# Side-chain swaps in a nanobody against a Vibrio DUF6678 family protein

The target is a DUF6678 family protein from Vibrio, possibly a single domain of it.

Target sequence: MLSVMNKTKWNELRLKMSELEVHSPKWRTKDIESGHISEWDGDWYYHLELGGFRCIEWVELKTKGSIHHELIRVELQKINLPGNEIKNGFRVYGYIADGQFVDYV

Starting nanobody (VHH), numbered sequentially along the chain: QVQLVESGGGLVQAGGSLRLSCAASGSTFPSELMGWYRQAPGKQRDFLAVIILPGLPVYADSVKGRFTISRDNAKNTAYLQMNSLKVEDTAVYYCAAQNEDEDPYDYWGQGTQVTVSS

This is the structural model for those sequences.
Amino acid sequence: MLSVMNKTKWNELRLKMSELEVHSPKWRTKDIESGHISEWDGDWYYHLELGGFRCIEWVELKTKGSIHHELIRVELQKINLPGNEIKNGFRVYGYIADGQFVDYV
Amino acid sequence: QVQLVESGGGLVQAGGSLRLSCAASGSTFPSELMGWYRQAPGKQRDFLAVIILPGLPVYADSVKGRFTISRDNAKNTAYLQMNSLKVEDTAVYYCAAQNEDEDPYDYWGQGTQVTVSS
Repeated sequence: MLSVMNKTKWNELRLKMSELEVHSPKWRTKDIESGHISEWDGDWYYHLELGGFRCIEWVELKTKGSIHHELIRVELQKINLPGNEIKNGFRVYGYIADGQFVDYV
Repeated sequence: QVQLVESGGGLVQAGGSLRLSCAASGSTFPSELMGWYRQAPGKQRDFLAVIILPGLPVYADSVKGRFTISRDNAKNTAYLQMNSLKVEDTAVYYCAAQNEDEDPYDYWGQGTQVTVSS
């Protein structure tokens, strides 16, 4: 697995999403070691950085409806993160497989 | 139930300006999110801008600097000021809104035609 994020980019995502307050999307992470997928969480500021960022294979963001999805898309584009759109949300990668193509949101 | 009515569309010459309005009715509270999209014939609907209550605007890159979204919360109305219009801005312009009490839920207007002539 190749790392495609750094601490600066993780903090940019964390802070940008927390600034949206009530409009912040819920998120969940996949752990790179255990493969465990977390429950959906609404706390970007405190909870996302618990245990650090090194274990995050990816984070998924859940959007509610078309307008919210576009709001989140524009905010993510300001950071330029490795990831892709998914149904009703986005996935941002901390790691990818060797030779895997990485897109940017 | 919320209804959205767009107005202010029409025919304008390139380089000109138009102001679109979107009035939301059927709710006693301002919408959390109000936004503008457009669709040209044979193309997908494009996102233009959204304004977050009480008035924070967010823009697609394609219209940043030429279009301005604003809102009047007392009237539950959003506006799109379009300047320096180009022929490629010709489209049906749609208003959309999302209200706090409904999840997930978008309301859409019927659209207003904007035609930019050379």

All structures and binding outcomes here come from computation, and none has been measured.

## Leu53→Ile

Swapping Leu53→Ile in CDR2 makes computed binding go down, so the starting design remains the incumbent. Neither side chain holds a steady contact with the target. Elsewhere, binder Gln98 gains a hydrogen bond to the backbone of target His68, while binder Asp106 loses its packing against target Ile67. These shifts do not clearly explain the drop.

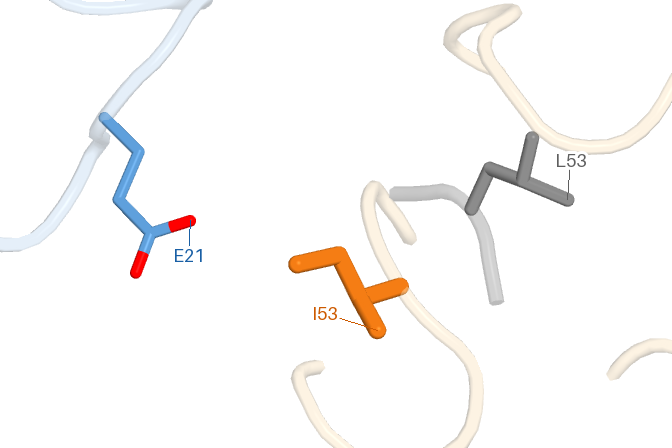
Leu53→Ile near target Glu21, with the old side chain gray, the new one orange and target residues blue. Dashes in these pictures mark polar contacts in a single prediction; the discussion ignores those that don't recur across predictions.

## Leu33→His and Ala96→Tyr

With Leu33→His in CDR1 and Ala96→Tyr in CDR3, the variant ranks far worse. In the incumbent, Leu33 lies against target His23, Ile67 and His68, and Ala96 also meets target Ile67. The variant cannot be placed reliably on the target. A more polar side chain at 33 or a much larger one at 96 may spoil the fit around that isoleucine.

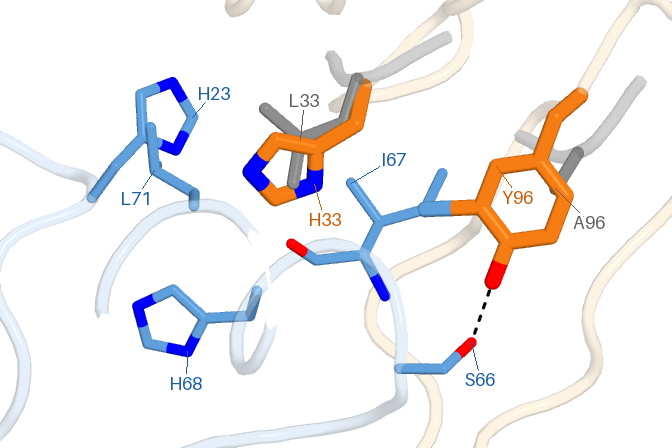
Leu33→His and Ala96→Tyr with target His23, Ser66, Ile67, His68 and Leu71.

## Leu33→Gln, Pro104→Trp and Asp106→Ile

Combining Leu33→Gln with the CDR3 swaps Pro104→Trp and Asp106→Ile is predicted to weaken binding greatly. Binder Pro104 has no stable contact to lose, but Asp106 hydrogen-bonds to target Ser66, and glutamine puts a polar amide at Leu33's packing site. No dependable bound structure emerges, so the damage cannot be traced to one swap.

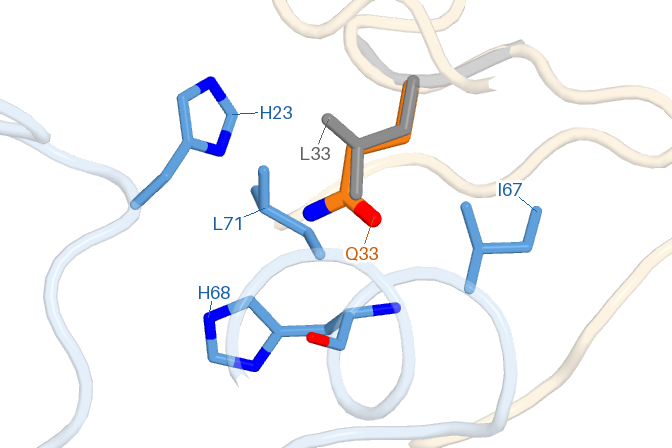
Leu33→Gln, overlaid on the incumbent's pose, with target His23, Ile67, His68 and Leu71.

## Val50→Phe and Asp106→His

The pair Val50→Phe and Asp106→His underperforms in silico by a wide margin. The incumbent's Val50, in CDR2, rests on the target's helical Ile67 and Leu71, where a phenyl ring may not fit. Histidine at 106 could also disturb the hydrogen bonds to target Ser66. Both ideas are tentative because the variant's binding mode is uncertain.

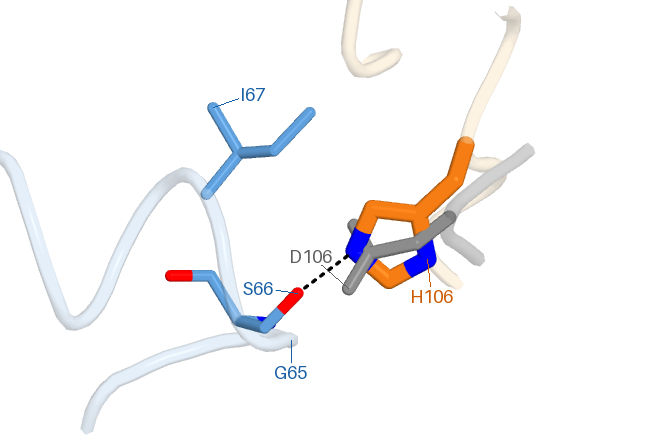
Asp106→His beside target Gly65, Ser66 and Ile67.

## Ile52→Thr and Asp103→Thr

Computed binding goes up with Ile52→Thr in CDR2 and Asp103→Thr in CDR3, and this variant becomes the incumbent. Binder Ile52 touches target His23 and Leu71, whereas the smaller threonine keeps only the histidine. Position 103 has no steady contact before or after, and framework Phe47 loses target Val74.

Lost packing does not explain a gain. A more polar neighbor may suit target His23, or removing a negative charge from CDR3 may help.

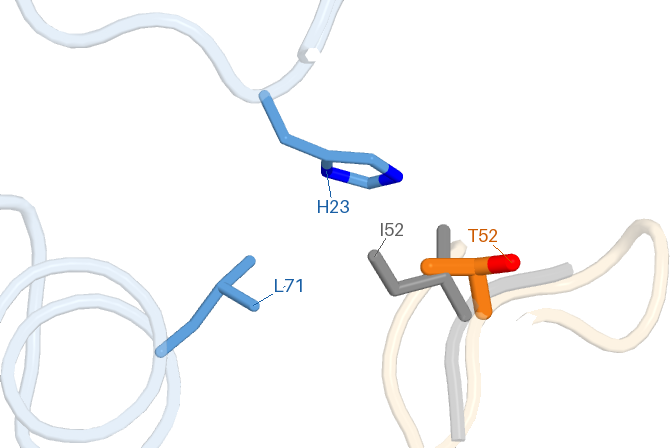
Ile52→Thr with target His23 and Leu71.

## Leu53→Ile, Val58→Ala and Pro104→Asp

Together, Leu53→Ile, Val58→Ala and Pro104→Asp rank about level with the incumbent and are not kept. In CDR2, shortening Val58 gives up target Leu71 but retains target Val74. Binder Ile53 now grazes target His23, and Asp104 grazes target Lys64 and Gly65, a loop against which binder Tyr105 stops packing. Small gains and losses may cancel.

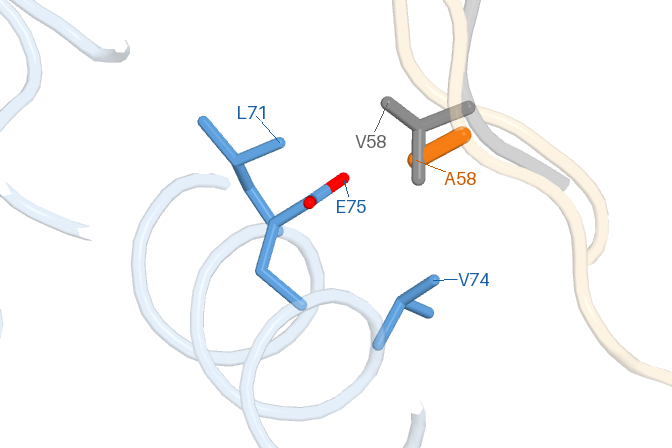
Val58→Ala with target Leu71, Val74 and Glu75.

## Val58→Ala, Asp101→Leu and Pro104→Asp

The variant carrying Val58→Ala, Asp101→Leu and Pro104→Asp outperforms the incumbent in silico and replaces it. In CDR3, Asp101 has no lasting contact, but leucine settles against the target loop at Val22 and His23. Binder Asp104 packs against target Lys64, whose charge it complements, and Ala58 again keeps only target Val74. Binder Gln98 adds a hydrogen bond to the backbone of target Ile67.

The new hydrophobic contact at 101 is a plausible source of the gain. The previous variant shares the other two swaps, but it also carries Leu53→Ile, so the comparison does not isolate Leu101.

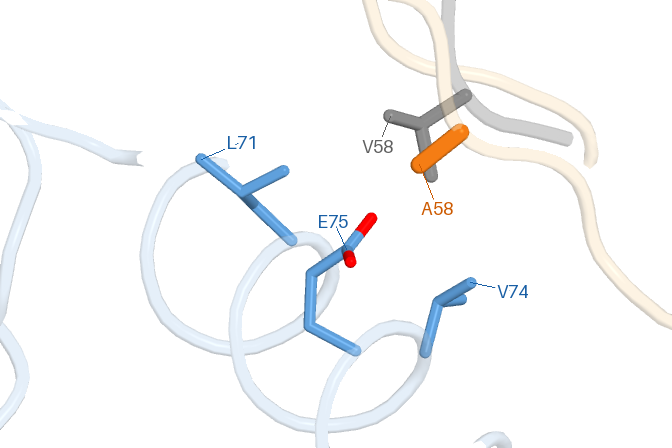
Val58→Ala beside target Leu71, Val74 and Glu75.

## Ala58→Val, Tyr59→Glu and Thr103→Val

Reverting Ala58→Val alongside Tyr59→Glu and Thr103→Val ranks worse. Valine at 58 recovers target Leu71, so an added contact does not ensure a better variant. Binder position 59 only brushes target Val74 with either side chain, and 103 stays at the fringe of target Lys64. The contacts leave the decline unexplained.

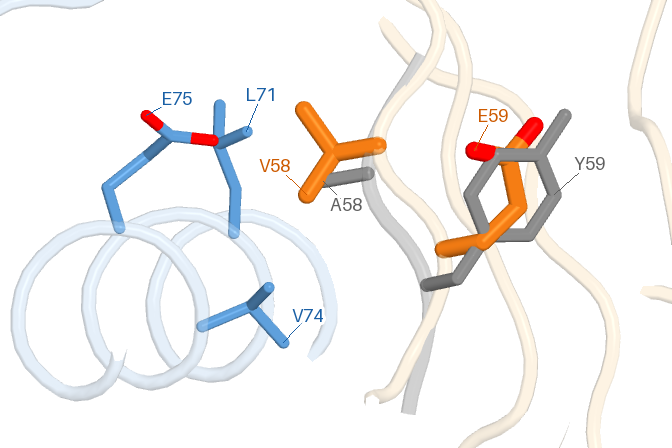
Ala58→Val and Tyr59→Glu with target Leu71, Val74 and Glu75.

## Glu102→Leu

Glu102→Leu in CDR3 leaves computed binding essentially unchanged, and the incumbent stays. Glutamate has no steady partner, while leucine reaches target Lys64 and His68. Covering these polar residues with a hydrophobic side chain may bring little benefit.

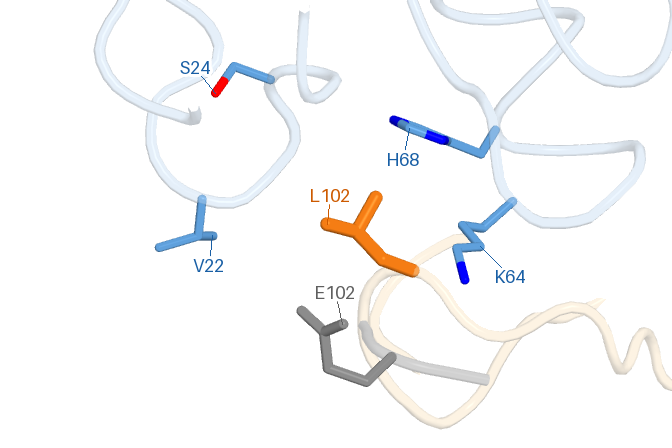
Glu102→Leu with target Val22, Ser24, Lys64 and His68.

## Leu33→Ile and Leu101→Asp

Computed binding goes down sharply with Leu33→Ile and Leu101→Asp. Isoleucine at 33 keeps the same partners, target His23, Ile67 and His68. Aspartate at 101 abandons target Val22 and His23, and binder Gln98 loses its hold on target Gly65 and Ile67. This fits a useful role for Leu101, though the different branching at 33 may also cost something.

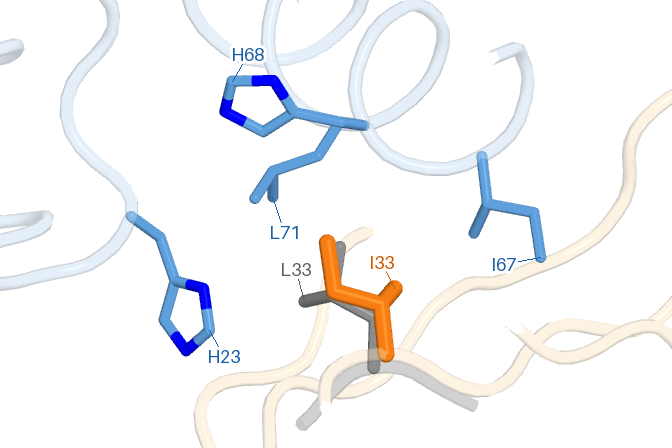
Leu33→Ile with target His23, Ile67, His68 and Leu71.

## Glu32→Lys, Thr52→Asp and Asp104→Ser

A variant with Glu32→Lys in CDR1, Thr52→Asp and Asp104→Ser ranks far worse. In the incumbent, Glu32 lightly touches target His23, Thr52 packs against it, and Asp104 meets target Lys64. Every swap alters charge beside one of these target loops, but without a trustworthy model of the complex, none can be singled out.

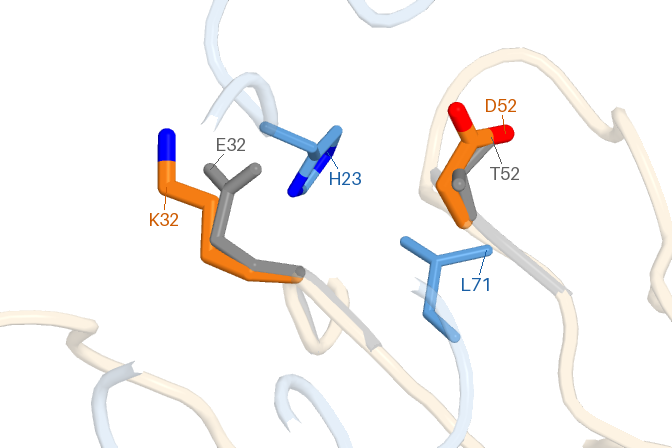
Thr52→Asp and Glu32→Lys, overlaid on the incumbent's pose, with target His23 and Leu71.

## Asp106→Val

On its own, Asp106→Val is predicted to strengthen binding, and it joins the incumbent. Aspartate hydrogen-bonds to the side chain and backbone of target Ser66 and touches target Ile67. Valine keeps only the Ile67 contact, while framework Tyr37 and Phe47 lose packing against target Glu70 and Val74, respectively.

The contacts alone do not account for the gain. One reading is that shielding a carboxylate from water beside an isoleucine costs more than its hydrogen bonds repay, a penalty valine avoids. The earlier isoleucine and histidine at 106 come with other swaps that could mask such a benefit.

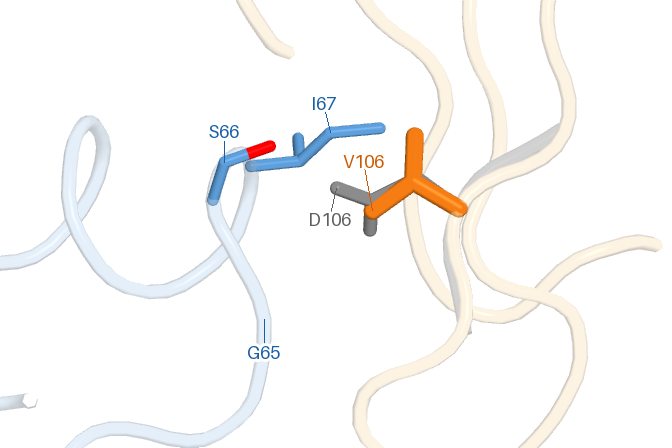
Asp106→Val with target Gly65, Ser66 and Ile67.

## Leu33→Phe, Leu53→Arg and Tyr59→Arg

The combination of Leu33→Phe, Leu53→Arg and Tyr59→Arg underperforms heavily in silico. Phenylalanine retains leucine's partners, and the arginines, like the residues they replace, only skim target His23 and Val74. Binder Pro54 gains contact with target His23, but the backbone of binder Glu32 loses its hydrogen bond to it. The larger ring may displace that histidine, and the added positive charges could also matter.

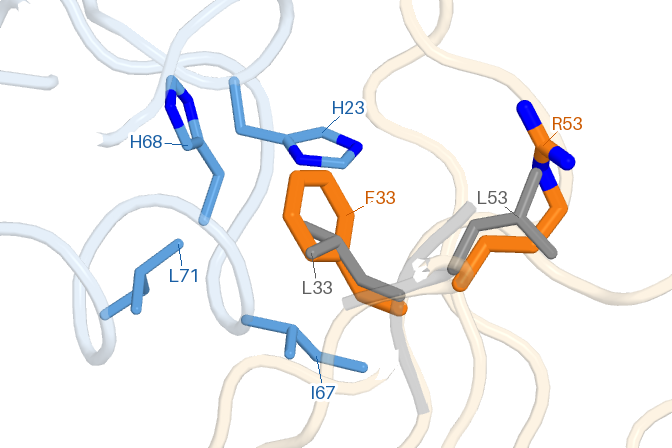
Leu33→Phe and Leu53→Arg with target His23, Ile67, His68 and Leu71.

## Glu32→Leu and Leu33→Ser

The adjacent swaps Glu32→Leu and Leu33→Ser send computed binding far down. Position 32 loses its hydrogen bonds to target His23, and the small serine scarcely reaches target His23 and Ile67. Binder Leu101 also lets go of that histidine. New hydrogen bonds from binder Glu100 to target His23 and Lys64 apparently cannot make up for these losses.

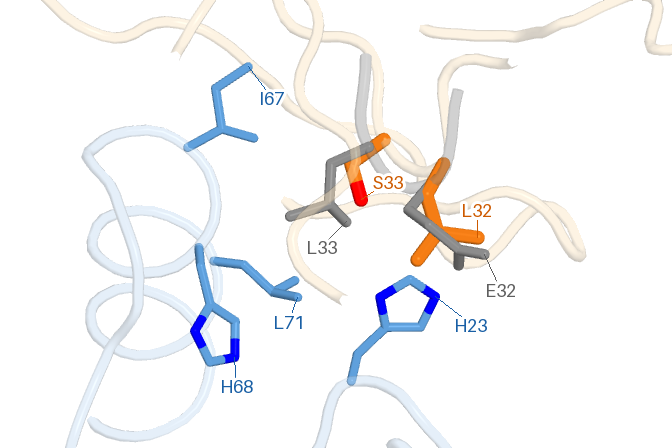
Leu33→Ser and Glu32→Leu with target His23, Ile67, His68 and Leu71.

## Glu32→Leu and Leu56→Tyr

Pairing Glu32→Leu with Leu56→Tyr in CDR2 ranks about the same as the incumbent, and neither swap is carried forward. Binder Leu32 keeps the backbone hydrogen bond to target His23 and replaces the side-chain bond with packing. Binder Leu56 merely brushes target Leu20, whereas tyrosine hydrogen-bonds to target Glu75 and Lys78.

Leucine at 32 thus seems tolerable, which points to Ser33 as the previous variant's main problem, unless Tyr56 is offsetting a loss here.

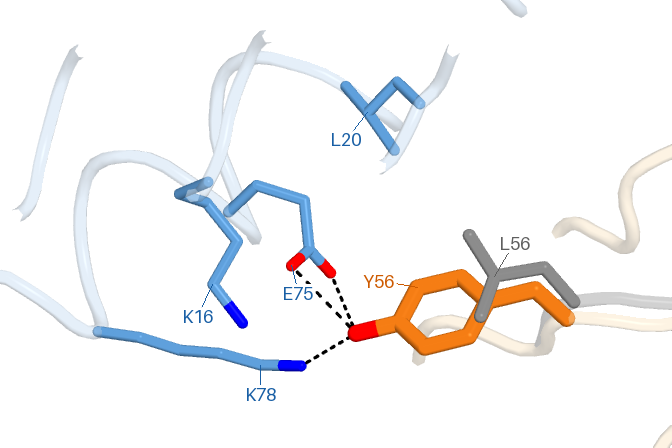
Leu56→Tyr with target Lys16, Leu20, Glu75 and Lys78.

## Gly35→Ile, Leu101→Arg and Val106→Pro

Introducing Gly35→Ile in CDR1 with Leu101→Arg and Val106→Pro is predicted to weaken binding severely. Isoleucine packs against target Ile67 and Glu70, where glycine hardly makes contact, and proline retains target Ile67. However, Arg101 leaves target Val22 and His23, binder Glu32 loses its hydrogen bonds, and binder Val50 loses target Ile67. Crowding near that isoleucine and the loss of Leu101 are both plausible causes.

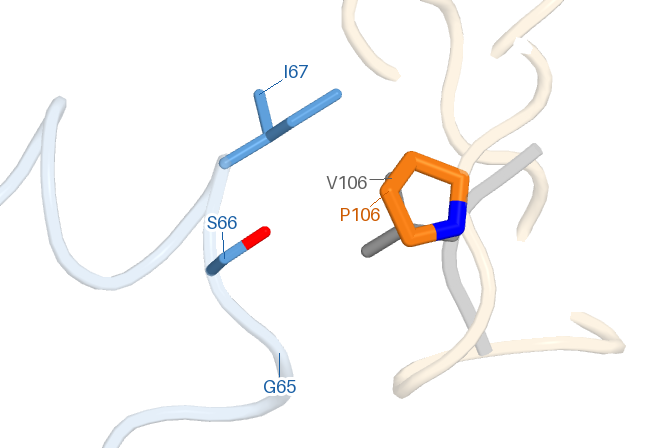
Val106→Pro with target Gly65, Ser66 and Ile67.

## Leu33→Tyr

The single swap Leu33→Tyr ranks worse. Tyrosine keeps target His23, Ile67 and His68 and adds target Leu71, yet the backbone hydrogen bond from binder Glu32 to target His23 disappears. The phenylalanine variant loses the same bond, suggesting that an aromatic ring at 33 is too bulky to preserve the local geometry.

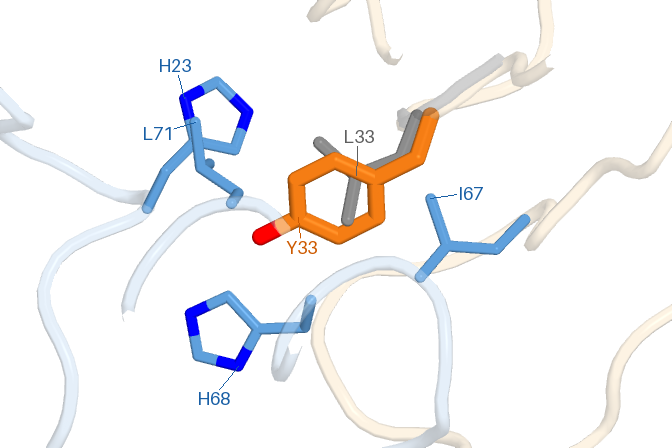
Leu33→Tyr with target His23, Ile67, His68 and Leu71.

## Ala58→Phe and Leu101→Gln

With Ala58→Phe and Leu101→Gln, the variant underperforms in silico. Phenylalanine trades target Val74 for target Leu20, Leu71 and Glu75. Glutamine makes only glancing contact with target Val22, His23 and Lys64, and binder Glu32 loses its hydrogen bonds to that histidine. A looser hold on the His23 loop may outweigh whatever the ring adds.

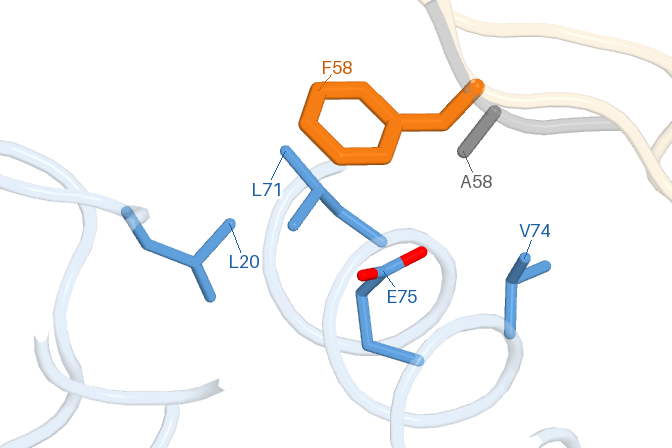
Ala58→Phe with target Leu20, Leu71, Val74 and Glu75.

## Gln98→Glu and Thr103→Gln

Computed binding goes down steeply with the CDR3 swaps Gln98→Glu and Thr103→Gln. Binder Gln98 hydrogen-bonds to the target backbone at Lys64, Ile67 and His68, while glutamate bonds at Ser66, Ile67 and His68. Unlike the amide, a carboxylate cannot donate a hydrogen bond, and its charge may be costly to bury.

Binder Gln103 packs more closely against target Lys64 than threonine does, but binder Glu32 and Leu101 both lose their hold on target His23. The effects of the two swaps cannot be separated.

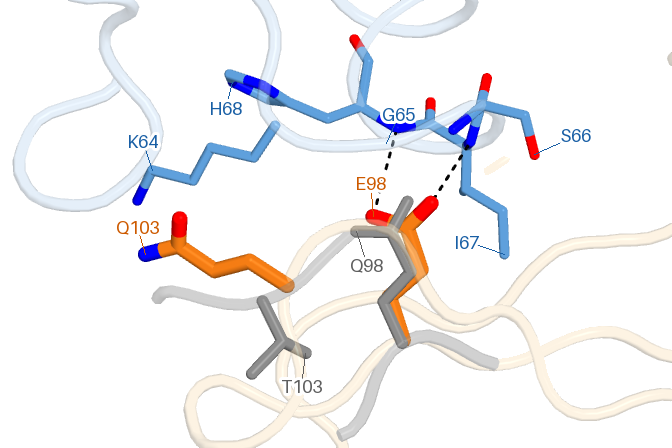
Gln98→Glu and Thr103→Gln with target Lys64, Gly65, Ser66, Ile67 and His68.

## The resulting design

The best design overall is the incumbent established by Asp106→Val, which also carries Ile52→Thr, Val58→Ala, Asp101→Leu, Asp103→Thr and Pro104→Asp. It ranks far better than the start, and its interface is predicted with confidence.

Final sequence: QVQLVESGGGLVQAGGSLRLSCAASGSTFPSELMGWYRQAPGKQRDFLAVITLPGLPAYADSVKGRFTISRDNAKNTAYLQMNSLKVEDTAVYYCAAQNELETDYVYWGQGTQVTVSS

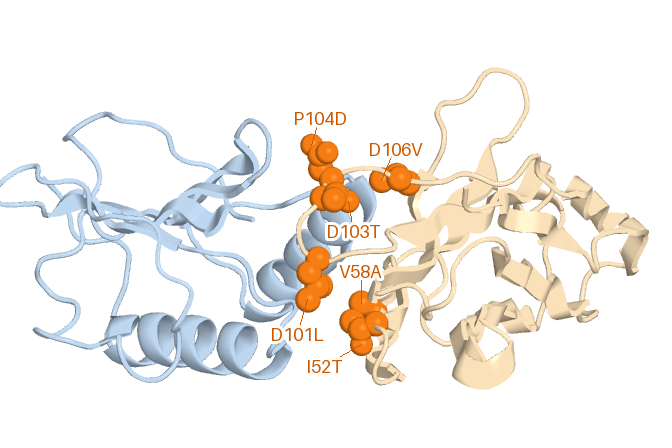
The whole final complex, with the target pale blue, the binder pale orange and side chains that differ from the start as orange spheres.

## What this target wants from a binder

The predictions favor modestly sized aliphatic side chains around target Ile67, supplied by binder Leu33, Val50, Ala96 and Val106. Single swaps support leucine over tyrosine at 33 and valine over aspartate at 106. Further along the target helix, binder Phe47 and Ala58 cover target Glu70 and Val74.

At the target's Val22–His23 loop, the favored arrangement is a hydrophobic Leu101, a small Thr52 and a backbone hydrogen bond from binder position 32. Near target Lys64, it is the neutral amide of binder Gln98 bonding to the target backbone, with Asp104 against the lysine. These preferences come from combined swaps and are less certain.

The predictions argue against replacing Leu33, since every variant that does so ranks worse. Variants with polar or charged residues at 101, a carboxylate at 98, or added bulk at 35, 50 or 96 also fare poorly, though always alongside other swaps. Extra peripheral contacts, as at 56 and 102, come with no clear computed gain, so preserving the fit around target His23 and Ile67 appears to matter more.